Designing a minibinder against a DUF3764 protein

The target is a DUF3764 domain-containing protein from Rhodospirillales, possibly one domain of a longer chain: MSLTAIITFEISNTYEEWEPGFYAAQPTARKAGIYDLAHGYDPENPNKCMVVVQAPSVEALQEFFNKNVEAVAASGHIIESTLISFYNV

The starting design is an 84-residue helical minibinder: SEEELSIEELVEKYIKIARKILGKKAEDEKVKELEKALKKKPSLSALYKLAMLVIQMGARSAPRSDIRNFRRLFRILRKKLEKQ

Co-folded model of the target and the binder:
């Protein structure tokens, strides 16, 4: 355990359409040491989503996204809208 | 108009703004490898991968105007590459 990342982004589909892809990715994320702590959307702007994860390092999260970016984009995640903040825990 | 530029011209502009956002981190080997890949054969995969590195490594501390330019060029390139 080493850090929490808060990830915000927009989706091009609906949360109902996006969320199954997020759940499907969790076994792969767990193998990389990345654990879902929370995820959701802005109730006033449901295309604005957030995910909070625990990650072993910044590098581990970088690698996960790099290896999986096409699947992330295919789930509806609008790549260029992404913001990531890191916090030691 | 940036939308009328060639993919090659847009890739050059995109890499330029990416490097500006990254600063010293533009010398990272993974960044340089993706820049080379995007120049050699522009693809959605290379576009996305470089974008995620820029976001993870430099976007938080970069001026908002540079982030806006980055996002604008990304969107234009994505649209052009989707049409191929």
């Amino acid at each position: 355990m080493s850090l929490t990342a808060i990830i915000t982004f927009e989706i091009s589909n609906t949360y109902e359409e996006w969320e199954p892809g997020f759940y499907a990715a969790q076994p792969t994320a767990r193998k990389a040491g990345i654990y879902d702590l929370a995820h959701g959307y802005d109730p006033e702007n449901p295309n604005k989503c957030m995910v909070v994860v625990q990650a072993p390092s910044v590098e581990a999260l970088q690698e996960f996204f790099n290896k999986n970016v096409e699947a992330v984009a295919a789930s509806g995640h609008i790549i260029e809208s992404t913001l990531i903040s890191f916090y030691n825990v | 108009s940036e939308e009328e530029l060639s993919i090659e011209e847009l890739v050059e502009k995109y890499i330029k703004i990416a490097r500006k956002i990254l600063g010293k981190k533009a010398e990272d080997e993974k960044v340089k490898e993706l820049e080379k890949a995007l120049k050699k054969k522009p693809s959605l995969s290379a576009l996305y991968k470089l974008a995620m590195l820029v976001i993870q490594m430099g976007a938080r501390s970069a001026p908002r105007s540079d982030i806006r330019n980055f996002r604008r060029l990304f969107r234009i390139l994505r649209k052009k590459l989707e049409k191929q």

The binder sits against the target with its third and fourth helices. Along helix 3, Ser45 hydrogen-bonds to target Glu70, while Tyr48, Lys49, Met52, Ile55 and Gln56 cover a surface that includes target Phe65, Val69, Ile79 and Ile84. From helix 4, Arg71, Phe74, Arg75 and Arg78 gather around target Glu80.

Every structure and effect described here is computed from a prediction of the interface, not measured. Each mutant carries one swap in the binder and is compared with the running best, initially the starting design.

1. True or false: Lys49→Phe would boost the binder's predicted affinity. Result: false; it falls sharply. In helix 3, the lysine lies against target Asn66 and Val69. The mutant has no reliable placement on the target, so contacts cannot explain the loss, though a rigid ring may suit this partly polar spot poorly.

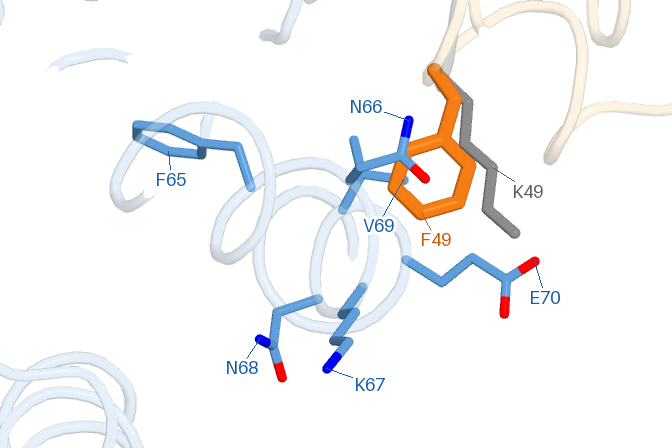
Lys49→Phe, overlaid on the earlier design's pose near target Asn66 and Val69, with the old side chain gray, the new one orange and target residues blue. Each close-up shows one of several predicted models, with close polar atoms joined by dashes; the discussion ignores those that don't recur across predictions.

2. Does Ser45→Asp weaken or strengthen the modelled association? Result: it weakens it greatly. This helix 3 serine hydrogen-bonds to target Glu70, and with aspartate the complex becomes uncertain. Trading a hydrogen-bond donor for a negative charge beside a glutamate is a plausible cause.

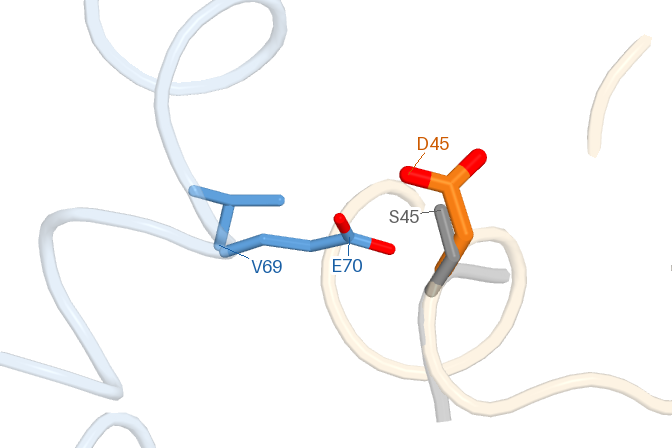
Ser45→Asp beside target Val69 and Glu70.

3. Is predicted binding gained or reduced with Arg60→Asn? Result: neither; it is about the same. The helix 3 arginine only grazes the target from Ile84 to Tyr87. Asparagine hydrogen-bonds to the backbone of target Ile84, but the new bond brings no evident benefit, and the swap is not kept.

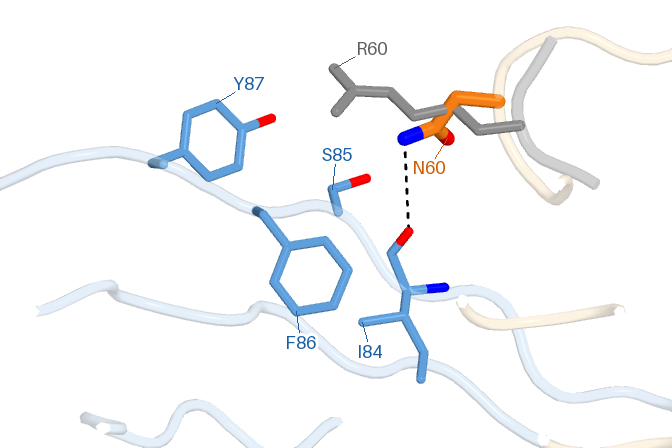
Arg60→Asn beside target Ile84, Ser85, Phe86 and Tyr87.

4. Is Arg71→Asn likely to harm binding? Result: yes, it is predicted to be harmful. From helix 4, the arginine rests against target Glu80 and hydrogen-bonds to its backbone. The mutant cannot be positioned with confidence; asparagine may be too short to reproduce that hold.

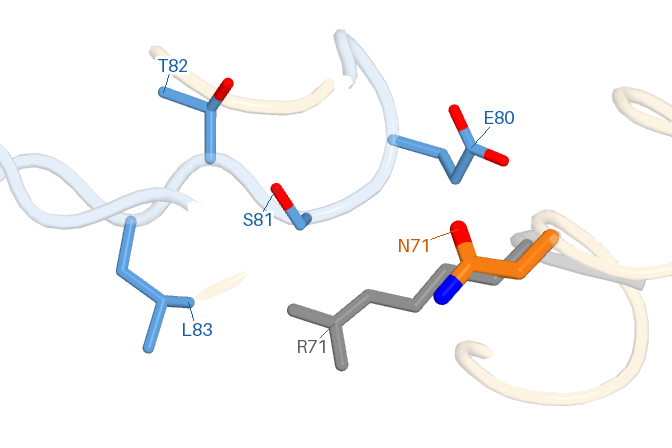
Arg71→Asn near target Glu80, Ser81, Thr82 and Leu83.

5. Is the computed effect of Arg78→Tyr on affinity positive, negative or null? Result: strongly negative. This helix 4 arginine forms a salt bridge with target Glu80, which neutral tyrosine cannot do. No dependable binding arrangement emerges, suggesting that the charge pairing matters.

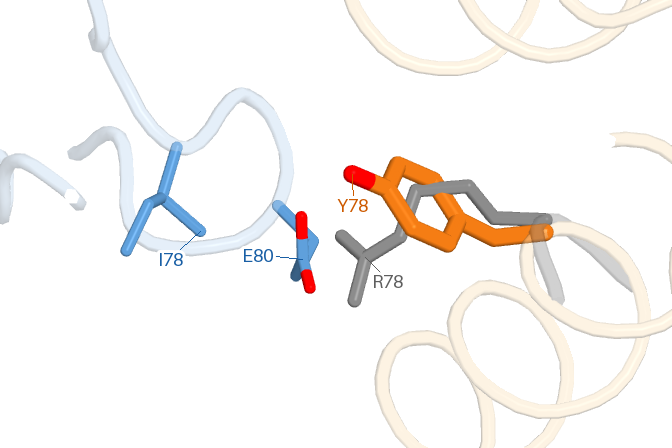
Arg78→Tyr, overlaid on the earlier design's pose near target Ile78 and Glu80.

6. Does Phe70→Trp reduce predicted binding? Result: no, it increases it. The helix 4 phenylalanine has no consistent contact with the target, whereas the larger indole reaches target Glu80. Binder Ile55 also gains contact with target Ile79, so the benefit may come from a closer fit across both helices. This mutant becomes the running best.

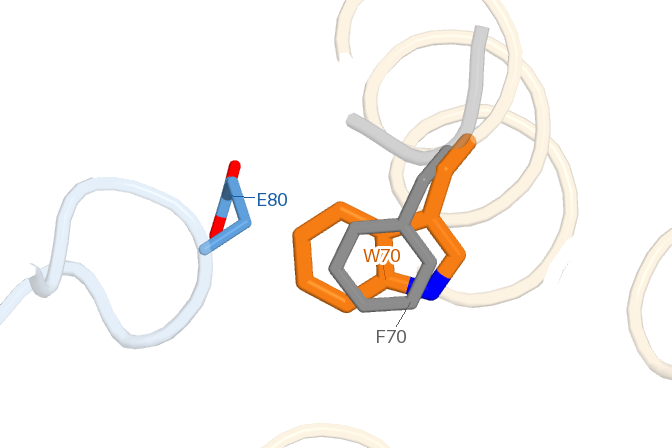
Phe70→Trp beside target Glu80.

7. True or false: Gln56→Met would raise the modelled affinity. Result: true, and by a large margin. In the running best, this helix 3 glutamine touches target Gln62 and Ile84. Methionine keeps both and adds target Leu61, Phe65 and Phe86. A flexible, nonpolar side chain probably fills this hydrophobic patch between the target's helix and strand better than an amide does. The swap is carried forward alongside Trp70.

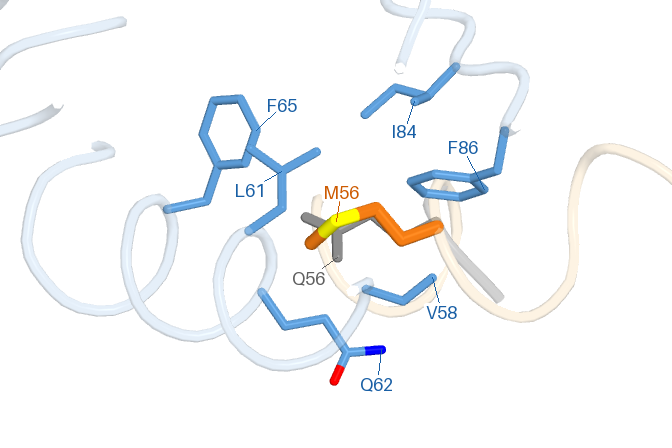
Gln56→Met among target Val58, Leu61, Gln62, Phe65, Ile84 and Phe86.

8. Does Arg75→Tyr weaken or strengthen the predicted association? Result: it weakens it greatly. The helix 4 arginine lies along target Glu80, while tyrosine makes no lasting contact with the target. Losing both the contact and a positive charge near the glutamate is the likely cost.

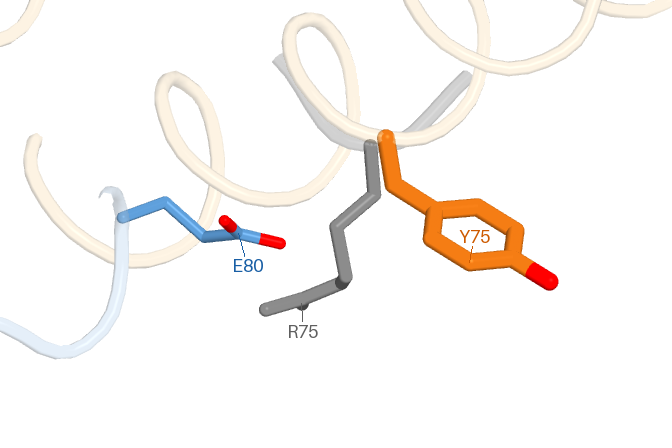
Arg75→Tyr near target Glu80.

9. Is computed binding gained or reduced with Ala59→Met? Result: gained. The small helix 3 alanine does not steadily engage the target, but methionine extends to target Leu83. This added hydrophobic contact appears to outweigh binder Met52 losing touch with target Ile79. Met59 joins Trp70 and Met56 in the running best.

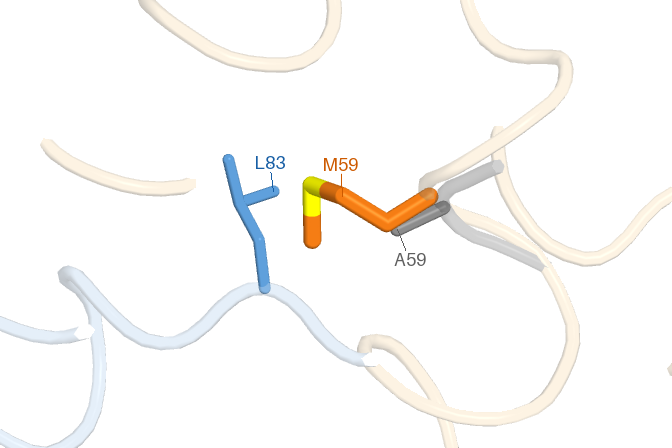
Ala59→Met beside target Leu83.

10. Is Phe74→Leu likely to harm binding? Result: yes, the predicted harm is large. The helix 4 ring spans target Ile79 and Glu80, but leucine retains only Glu80. Binder Met56 also loses target Phe65, which suggests that the smaller side chain loosens packing beyond its own site.

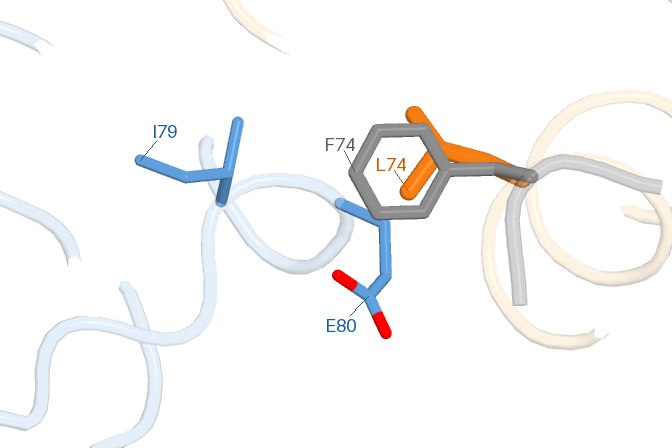
Phe74→Leu beside target Ile79 and Glu80.

11. Is the modelled effect of Ile55→Leu on affinity positive, negative or null? Result: strongly negative. The helix 3 isoleucine meets target Thr82 and Ile84. Leucine keeps only Thr82, and binder Met56 again parts from target Phe65. The two side chains are isomers, so the position of the branch probably matters here.

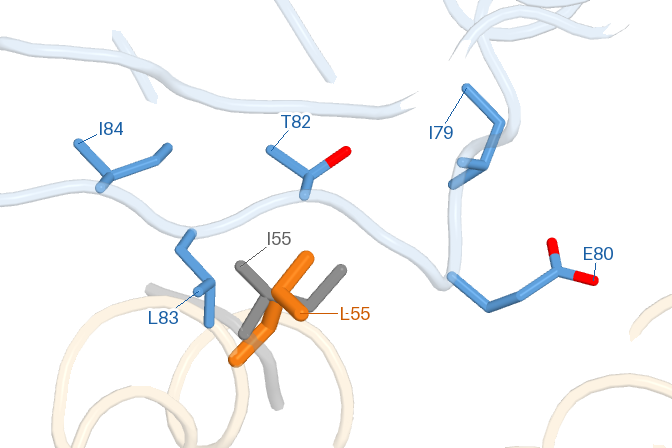
Ile55→Leu near target Ile79, Thr82 and Ile84.

12. Does Ser45→Ile reduce predicted binding? Result: yes, it does. Isoleucine still touches target Glu70 but cannot make the serine's hydrogen bond, and binder Met56 loses contact with target Phe65. Nonpolar bulk seems a poor substitute for a hydroxyl next to this acid.

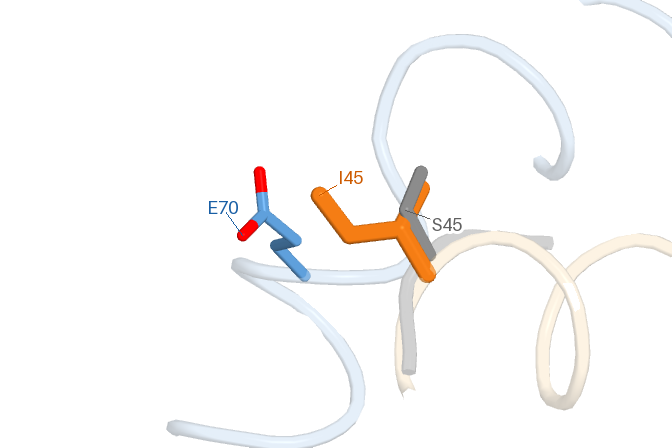
Ser45→Ile beside target Glu70.

13. True or false: Tyr48→Trp would boost computed affinity. Result: false; it drops steeply. The helix 3 tyrosine covers target Val69, Ala73 and Ile79, and tryptophan keeps these while adding target Glu70. Meanwhile binder Met52 regains target Ile79 and binder Phe74 loses it. The larger ring may disturb the fit around Ile79, though the contacts do not clearly account for so big a loss.

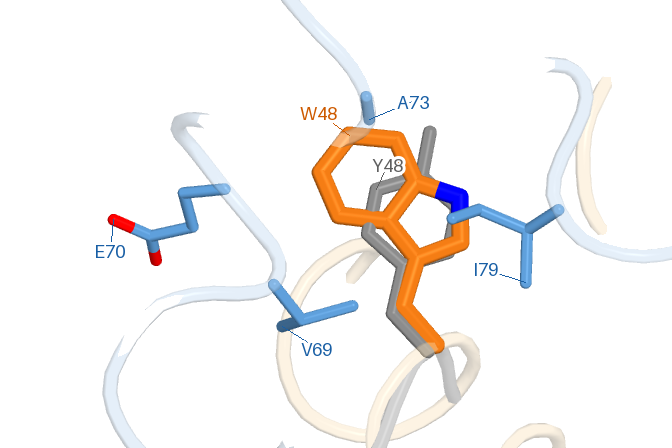
Tyr48→Trp against target Val69, Glu70, Ala73 and Ile79.

14. Does Arg71→Tyr weaken or strengthen the modelled association? Result: it weakens it greatly. Tyrosine stays against target Glu80 but gives up the backbone hydrogen bond, and binder Phe74 slips off target Ile79. Binder Lys49 gains target Val69, and binder Met52 gains target Ile79 and Thr82, without making up the difference. Taken with the asparagine mutant, this suggests a need for arginine's long, charged hydrogen-bond donor.

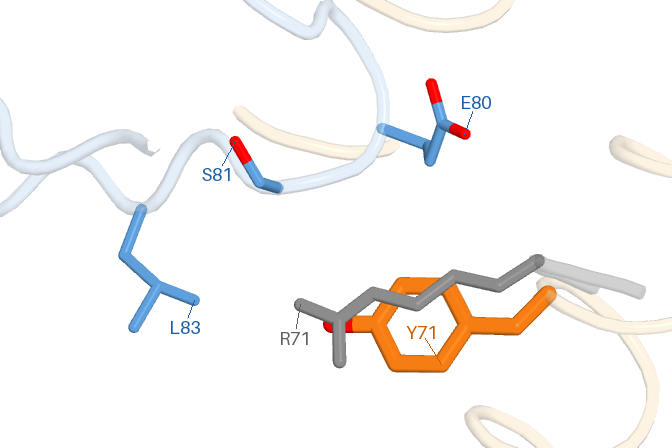
Arg71→Tyr near target Glu80, Ser81 and Leu83.

15. Is predicted binding gained or reduced with Ser45→Lys? Result: reduced. Despite its complementary charge, lysine merely leans on target Glu70, with neither a salt bridge nor the serine's hydrogen bond. Binder Leu53 also loses target Gln62. Since acidic, nonpolar and basic replacements all fare worse, serine's small size and hydroxyl seem to be what suit this spot.

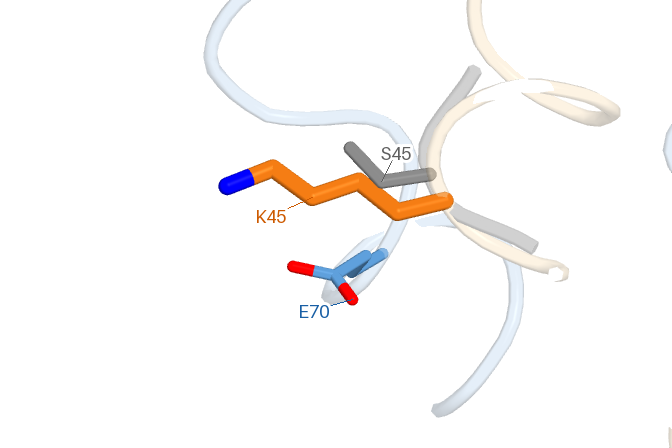
Ser45→Lys beside target Glu70.

16. Is Lys30→Gln likely to harm binding? Result: no, it is predicted to be about neutral. The lysine, in helix 2, only brushes target Gln62, and glutamine is just as tenuously in touch with target Asn66. The position appears peripheral, and the swap is not kept.

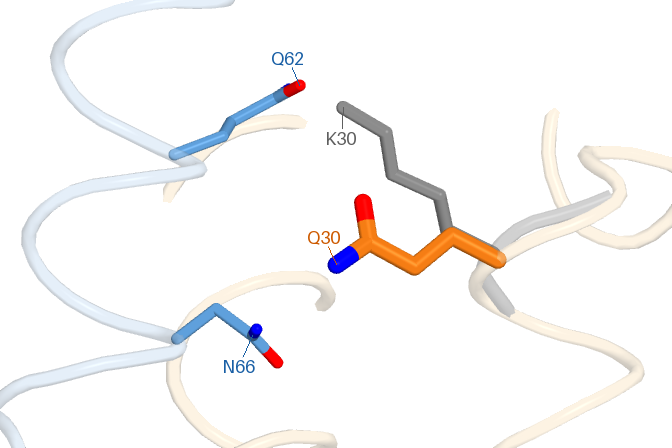
Lys30→Gln near target Gln62 and Asn66.

The best design overall carries Gln56→Met/Ala59→Met/Phe70→Trp. It has a confidently modelled interface and is predicted to bind far better than the start.

Its sequence is: SEEELSIEELVEKYIKIARKILGKKAEDEKVKELEKALKKKPSLSALYKLAMLVIMMGMRSAPRSDIRNWRRLFRILRKKLEKQ

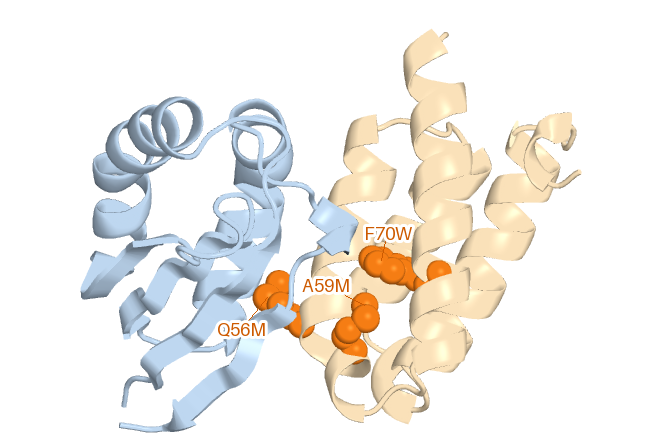
The whole final complex, with the target pale blue, the binder pale orange and the side chains that differ from the start as orange spheres.

What does this target want from a binder? The predictions favor nonpolar coverage of its helix-and-strand surface. Binder Met56 fills the patch formed by target Leu61, Phe65, Ile84 and Phe86, and binder Met59 reaches target Leu83. Shape matters too: the favored binder residues are Ile55 against target Thr82 and Ile84, and Tyr48 and Phe74 around target Ile79.

At target Glu80, the predictions favor a binder cluster of Arg71 for the backbone hydrogen bond, Arg75 and Arg78 for salt bridges, and Trp70 for added packing. On the target's helix, they favor the small hydroxyl of binder Ser45 at Glu70 and the flexible binder Lys49 at Asn66.

They argue against replacing those arginines or that lysine with aromatic rings, shortening Arg71, trading away the serine's hydrogen bond, or assuming that similar residues are interchangeable at binder positions 48, 55 and 74. The polar swaps at the margins, binder positions 30 and 60, make little predicted difference.